# A nanobody against a Pseudomonadota integrase

The starting design is a nanobody that rests its CDR3 loop on a mostly helical surface of an integrase from Pseudomonadota, with acidic residues of CDR1 alongside.

The target, possibly a single domain of the protein: MVLNEVFGLLKSIGAVRSESEFSKDWLGRSECYLRSLRFVGTEPSISTIAVCASKLQHYGKRMCATHEHEYLGKRFLSLAEQCHAYINSTAEQTWMASL

The starting nanobody: AVQLQASGGGFVQPGGSLRLSCAASGFIDDDDVFGWFRQAPGKEREFVSAIRVSTGDTYYADSVKGRFTISRDNSKNTVYLQMNSLRAEDTATYYCAAGLPFAIYNSRFYLYWGQGTQVTVSS

Here is the predicted structure of the unmutated complex.
């Protein structure tokens, strides 16, 4: 799950301290958002993934503007690409299922 | 790019006070944070204080809580560090920096750094 990988990176580098903080500050959702999804067994909304991808791109580009932070910036951009790939795959499943 | 200029350092006796200033030029994102760091000779650079541009939320290292106060003047794009009750261990070169909104105490996320200003507290 792409959001789990994003959370894992952000926690490992100290950008968020908890999943509740990640849900609120990076997803724009309630503190319990990800826990609620796991309890119900549902996937995050496409809009939530898009917000996360947008933040990853914004900060990733700023870090890549300096050579010193380029490595971490590229990791942010790579995760944003994975978020976009998830969005596209989900959209394809939707229209392909309309057989 | 952001350019930062720190000033206000000097020589002071223990128990004294100093006020550091950090003037920023260039574009500042509303999400950004300003931080103060310090480095004594032979030691690692350490976090002192930070302030978030958009909210004014402040953060302090435990060693300076209650003695130092960070503040910002939005109209002048200047950040201040009021240092009271100074001690010999506060002697260091003080650097101001600007960074990403999740930088806070983590120097790896501060993208722009000013030249240092020397603070000397002599017992």
């Amino acid at each position: 799950m792409v959001l789990n990988e994003v959370f894992g990176l952000l926690k490992s580098i100290g950008a968020v301290r908890s999943e509740s903080e990640f849900s609120k500050d990076w997803l724009g959702r309630s503190e319990c958002y990800l826990r609620s999804l796991r309890f119900v067994g549902t996937e995050p909304s496409i809009s939530t993934i898009a917000v996360c991808a947008s933040k990853l791109q914004h900060y990733g580009k700023r870090m890549c503007a300096t050579h010193e932070h380029e490595y971490l910036g590229k990791r942010f951009l790579s995760l944003a690409e994975q978020c976009h790939a998830y969005i596209n795959s989900t959209a394809e499943q939707t229209w392909m299922a309309s057989l | 790019a952001v350019q930062l200029q720190a000033s206000g350092g000097g020589f002071v006796q223990p128990g004294g006070s100093l006020r550091l200033s950090c003037a920023a030029s260039g574009f500042i994102d509303d999400d950004d944070v300003f931080g103060w760091f310090r480095q004594a000779p032979g030691k690692e650079r350490e976090f002192v204080s930070a302030i978030r541009v958009s909210t004014g939320d402040t953060y302090y290292a435990d060693s300076v809580k209650g003695r130092f106060t960070i503040s910002r003047d939005n109209s002048k794009n200047t950040v201040y560090l009021q240092m009271n009750s100074l001690r010999a261990e506060d002697t260091a070169t003080y650097y101001c920096a600007a960074g990403l909104p999740f930088a806070i105490y983590n120097s790896r996320f501060y993208l722009y750094w000013g030249q240092g200003t020397q603070v000397t507290v002599s017992s």

Residues are numbered sequentially along each chain, not by an antibody scheme. All structures and outcomes here are computed, not measured, and reflect how a structure prediction model rates each variant's interface.

In CDR3, Leu100, Pro101 and Phe102 gather around the target's Tyr59, while Phe109 lies against target Ile13 and Leu111 against target Arg62 and His69. From CDR1, Asp29 and Asp32 form salt bridges with that same arginine. Each candidate is built from the best design so far, called the incumbent.

## The nonpolar side chains of CDR3

What does L100G do, given that Leu100 rests against the target's Tyr59, Arg62 and Met63?

The modelled interaction gets much weaker, and the candidate cannot be placed reliably on the target. Glycine has no side chain, so it probably leaves this patch uncovered and may also loosen the loop.

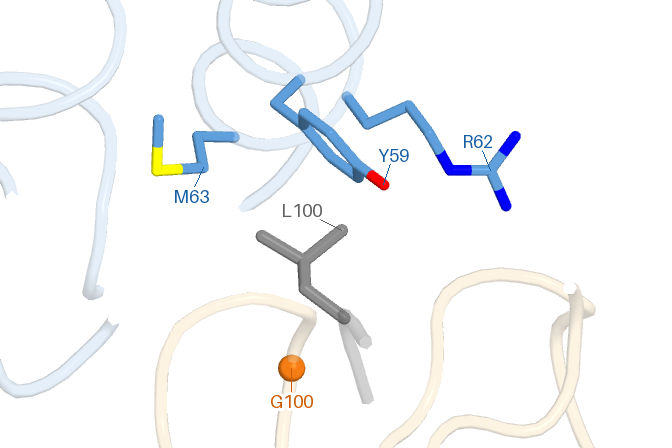
L100G beside target Tyr59, Arg62 and Met63, with the old side chain in gray, the new residue in orange and the target's residues in blue. Throughout, dashed lines are the polar contacts of just the one model drawn; the text follows the consensus of the predictions, so the two can differ.

Leu111 lies against target Arg62 and His69. How does L111V fare?

It weakens the modelled interaction and leaves the docking uncertain. Valine is still hydrophobic, but it is shorter and branches nearer the backbone, which suggests that reach or shape matters here.

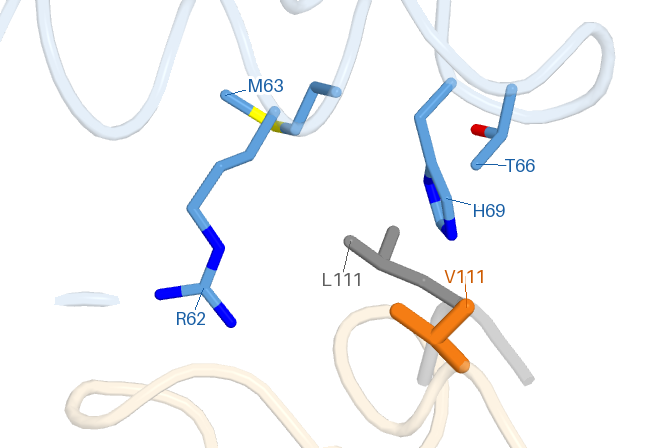
L111V among target Arg62, Met63, Thr66 and His69.

What happens when F109Y adds a hydroxyl to the ring that contacts target Ile13?

The modelled interaction gets weaker, with no dependable bound structure to inspect. A polar hydroxyl may be awkward to accommodate beside an aliphatic side chain.

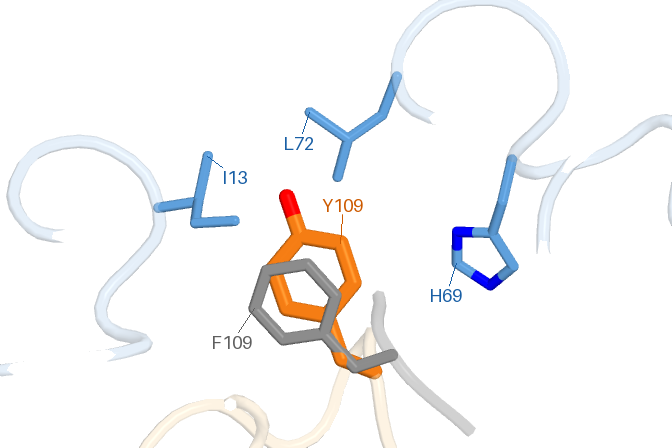
F109Y near target Ile13, His69 and Leu72.

What about L100K, P101E and F109T together? Leu100 covers target Tyr59, Arg62 and Met63, Pro101 shares that tyrosine, and Phe109 meets target Ile13.

The result is a far weaker modelled interaction and no clear placement. Putting charged or polar groups at these nonpolar contacts is a likely cause, though their effects cannot be separated.

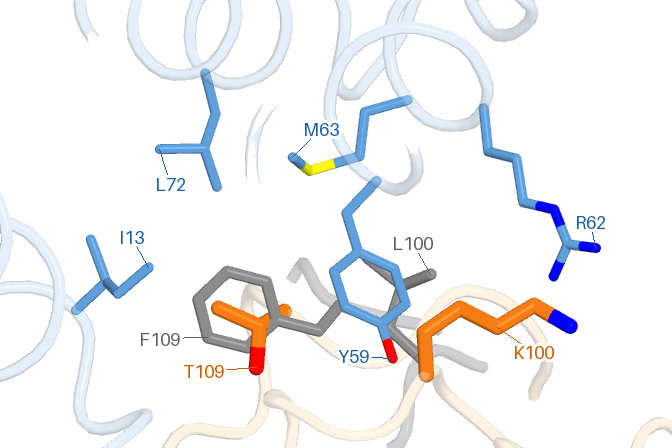
L100K and F109T with target Ile13, Tyr59, Arg62 and Met63.

## The middle of CDR3 and the surrounding contacts

Tyr105 in the nanobody has no consistent contact with the target. What comes of Y105S?

The modelled interaction gets much stronger, and this candidate becomes the incumbent. Ser105 has no regular partner either, but other contacts shift. Ala103 now meets target Ala15, Arg108 hydrogen-bonds to the backbone of target Ile13, and Asp29 settles against target Arg62 while losing its hydrogen bond to target His58. Removing the bulky ring may let the loop seat itself better.

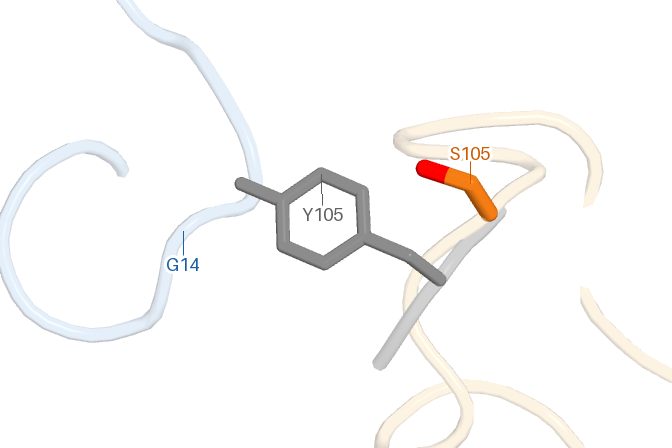
Y105S near target Gly14.

How do D31M, F102L and N106T combine? Asp31 hydrogen-bonds to target Tyr59, Phe102 nestles among target Ala15, Trp26, Tyr59 and Phe76, and Asn106 now only grazes target Ile13 and Gly14.

They make the modelled interaction much weaker, and the binding geometry is unresolved. Leucine probably fills the aromatic pocket less well, and methionine cannot reproduce the aspartate's hydrogen bond, but no replacement can be singled out.

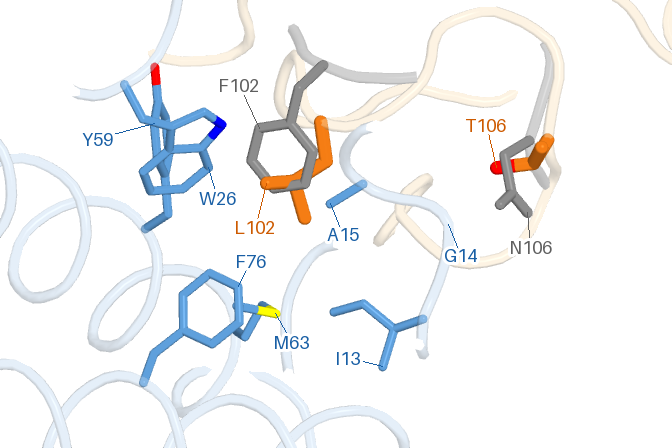
F102L and N106T, overlaid on the earlier design's pose, with target Ile13, Ala15, Trp26, Tyr59 and Phe76.

What follows from A103R, R108V and F109V? Ala103 touches target Ala15, Arg108 hydrogen-bonds to target Ile13 and, through its own backbone, His69, and Phe109 now spans target Ile13, Gly14 and Ala15.

A much weaker modelled interaction follows, without a trustworthy pose. Arginine could crowd the target's loop, while the short valines may fail to reach it.

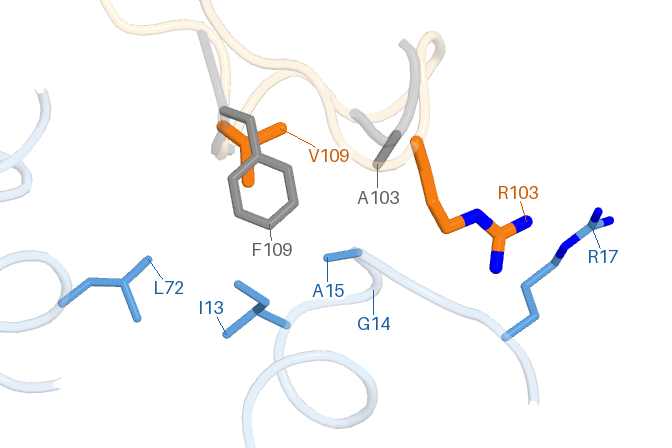
A103R and F109V beside target Ile13, Gly14, Ala15 and Arg17.

Asp29 pairs with target Arg62, Pro101 leans on target Tyr59, and Phe109 covers target Ile13 through Ala15. Where do D29Y, P101V and F109Y lead?

The modelled interaction weakens sharply, and the nanobody's position becomes doubtful. F109Y is unfavorable alone in the starting design and may contribute again, but the shares of the other replacements are unknown.

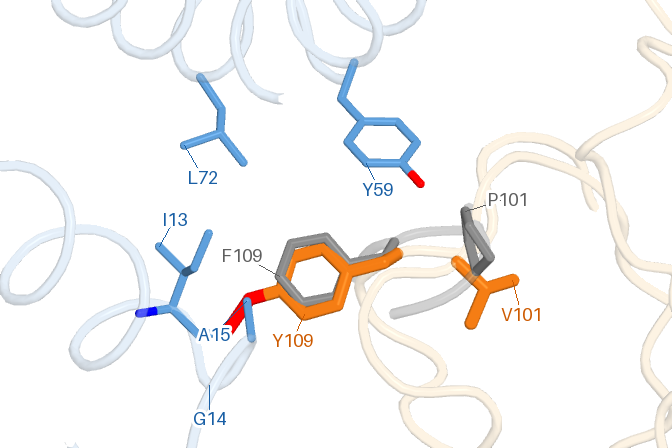
F109Y and P101V with target Ile13, Gly14, Ala15 and Tyr59.

What does N106R do where Asn106 skims target Ile13 and Gly14?

The modelled interaction gets weaker. Arg106 makes the same glancing contact despite its length and charge, so the contacts do not explain the decline.

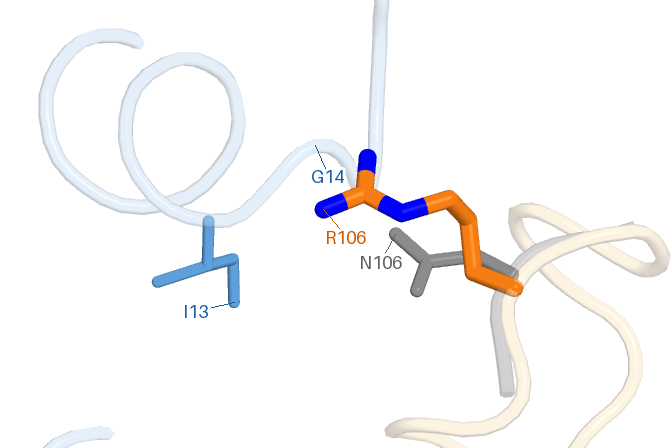
N106R next to target Ile13 and Gly14.

## CDR3 along the target's helices and loop

How does the design respond when L111G removes the side chain lying on target Arg62 and His69?

Its modelled interaction gets far weaker, and no convincing complex emerges. Together with the valine result, this suggests that the position needs enough hydrocarbon to reach across to the target.

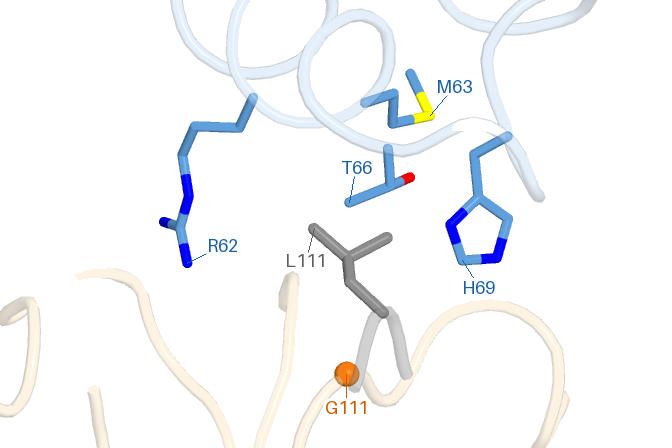
L111G among target Arg62, Met63, Thr66 and His69.

Pro101 sits against target Tyr59. What is the effect of P101L?

The modelled interaction gets much weaker. Leu101 only brushes the tyrosine, Asp31 loses its hydrogen bond to it, Ala103 leaves target Ala15, and Arg108 loses its bond to the backbone of target Ile13. Such scattered losses suggest that proline's rigid ring holds the loop in a shape on which other contacts depend.

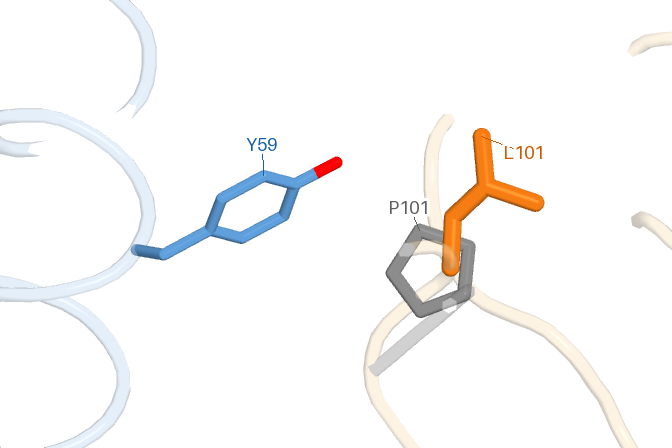
P101L beside target Tyr59.

And A103G, which removes the methyl group from a residue resting on target Ala15?

Here the modelled interaction gets stronger, so A103G joins Y105S in the incumbent. Gly103 makes only light contact with target Gly14 and Ala15. Added packing does not account for the gain, but glycine's backbone freedom may ease the fit between the two loops.

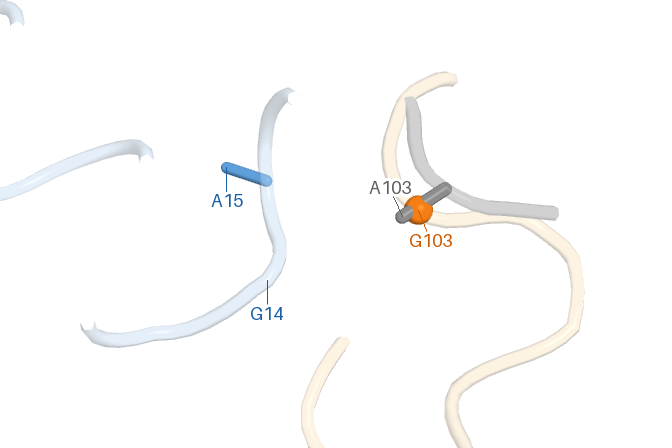
A103G opposite target Gly14 and Ala15.

## CDR1 together with CDR3

What do D31E, N106S and F109Y produce? Asp31 lies against target Tyr59 and hydrogen-bonds to it, Asn106 grazes target Ile13 and Gly14, and Phe109 covers target Ile13 through Ala15.

They produce a much weaker modelled interaction. Glu31 keeps the aspartate's contacts, Ser106 has no lasting partner, and Tyr109 holds target Ile13 but trades Gly14 and Ala15 for His69 and Leu72. Arg108 lets go of target Ile13, and Leu111 of target Arg62. Asp29 gains a hydrogen bond to target His58, and Phe102 picks up target Ile13 and Met63, apparently without compensating. The relocated ring may disturb its neighbors, although this candidate does not isolate it.

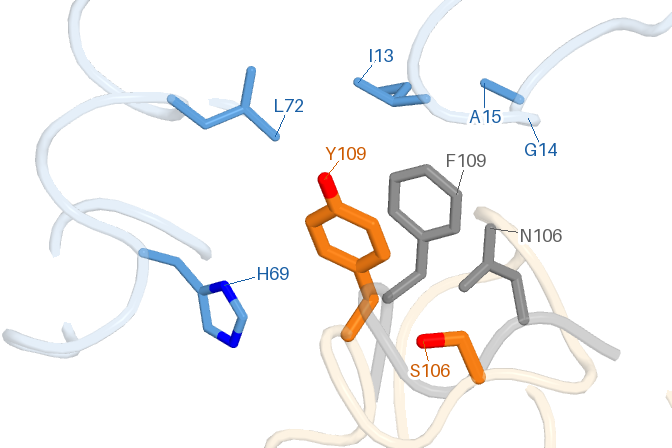
F109Y and N106S with target Ile13, Gly14, Ala15, His69 and Leu72.

How do D29Y, S105D and N106R fare? Asp29 forms a salt bridge with target Arg62, Ser105 has no steady partner, and Asn106 lightly touches target Ile13 and Gly14.

The modelled interaction gets stronger, and all three pass into the incumbent. Tyr29 lies against target His58 and Arg62, while Leu100 loses contact with that arginine. Asp105 remains unengaged, and Arg106 skims the same residues as before. A broad aromatic face can suit histidine and arginine, which may offset the lost salt bridge. Still, N106R is unfavorable alone and D29Y appears in an earlier losing candidate, so the credit belongs to the combination in this setting.

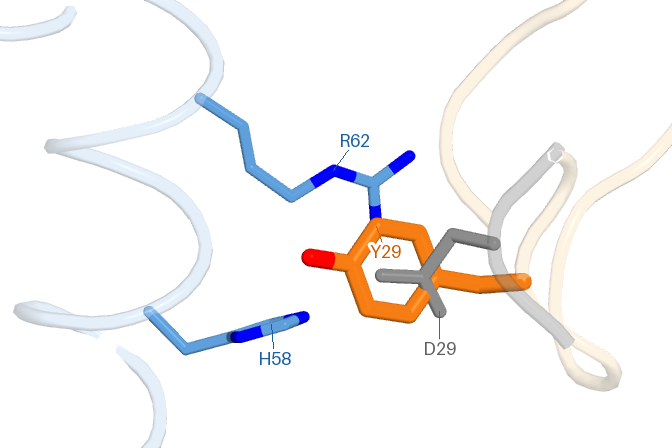
D29Y beside target His58 and Arg62.

What happens with Y29G, L100G and L111M? Tyr29 contacts target His58 and Arg62, Leu100 target Tyr59 and Met63, and Leu111 target Arg62, Met63 and His69.

The modelled interaction becomes far weaker, with no reliable arrangement of the two proteins. The glycines presumably strip packing from the helical surface, in line with L100G alone. Methionine's own effect stays hidden.

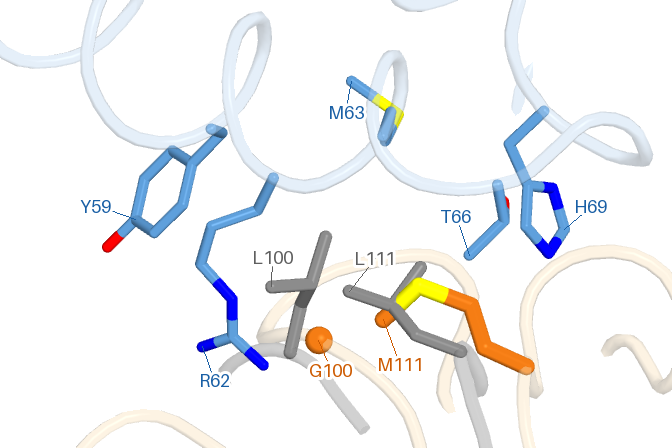
L111M and L100G with target Tyr59, Arg62, Met63 and His69.

Both of those leucines touch target Met63, while Arg108 links target Ile13 and His69. What comes of L100I, R108S and L111K?

This candidate has a much weaker modelled interaction, and its placement is too uncertain to show new contacts. Isoleucine's different branching, serine's short reach and lysine's positive charge near target Arg62 could each contribute.

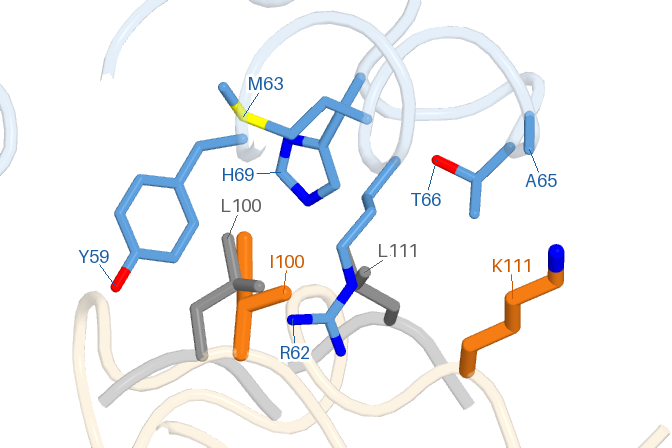
L100I and L111K with target Tyr59, Arg62, Met63 and His69.

How do Y29D, L100N and R106A turn out? Tyr29 rests on target His58 and Arg62, Leu100 covers target Tyr59 and Met63, and Arg106 brushes target Ile13 and Gly14.

The modelled interaction gets much weaker. Asp29 hardly reaches target Arg62 and does not recover its salt bridge, and Ala106 has no regular contact. Asn100 hydrogen-bonds to target Arg62 in place of the leucine's packing. That bond seems a poor exchange for the nonpolar contacts lost across these replacements.

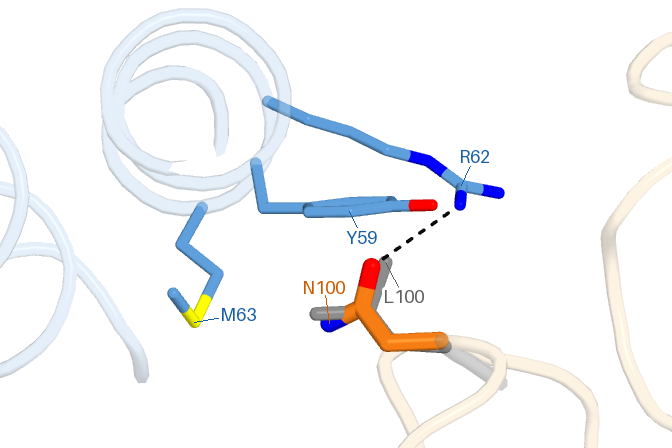
L100N beside target Tyr59, Arg62 and Met63.

## The interface as a whole

The best design carries D29Y, A103G, Y105D (by way of serine) and N106R. Its modelled interaction is much stronger than the starting design's, and its interface is predicted with confidence.

Its sequence: AVQLQASGGGFVQPGGSLRLSCAASGFIYDDDVFGWFRQAPGKEREFVSAIRVSTGDTYYADSVKGRFTISRDNSKNTVYLQMNSLRAEDTATYYCAAGLPFGIDRSRFYLYWGQGTQVTVSS

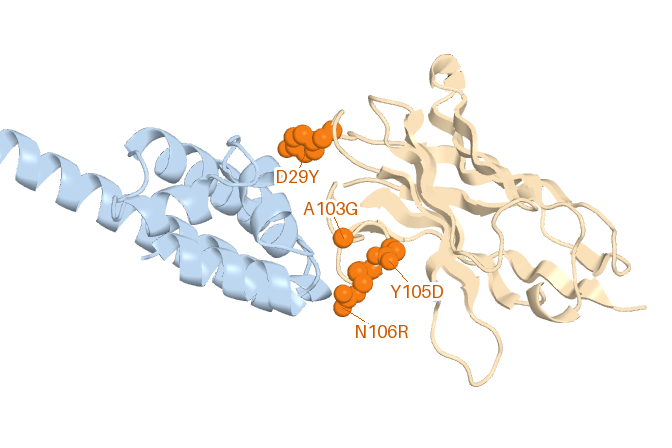
The final complex, with the target in pale blue, the nanobody in pale orange and side chains that differ from the start as orange spheres.

The predictions favor a nonpolar CDR3 core, with Leu100 on target Tyr59 and Met63, a rigid Pro101 beside that tyrosine, and Phe102 among target Ala15, Trp26, Tyr59 and Phe76, although Phe102 is never varied alone. They also favor phenylalanine at 109 over target Ile13 through Ala15, and leucine's reach at 111 toward target Arg62, Met63 and His69.

Around this core, Arg108 hydrogen-bonds to the backbone of target Ile13, and the backbones of Arg108 and Tyr110 bond to target His69. Asp32 pairs with target Arg62, which also accommodates Tyr29 in the favored combination. In the middle of CDR3, the predictions prefer glycine at 103 and a small polar residue at 105.

They argue against shortening the leucines or making them polar, replacing the proline, adding a hydroxyl at 109, or keeping tyrosine at 105. Arginine at 106 has support only in company with Tyr29 and Asp105.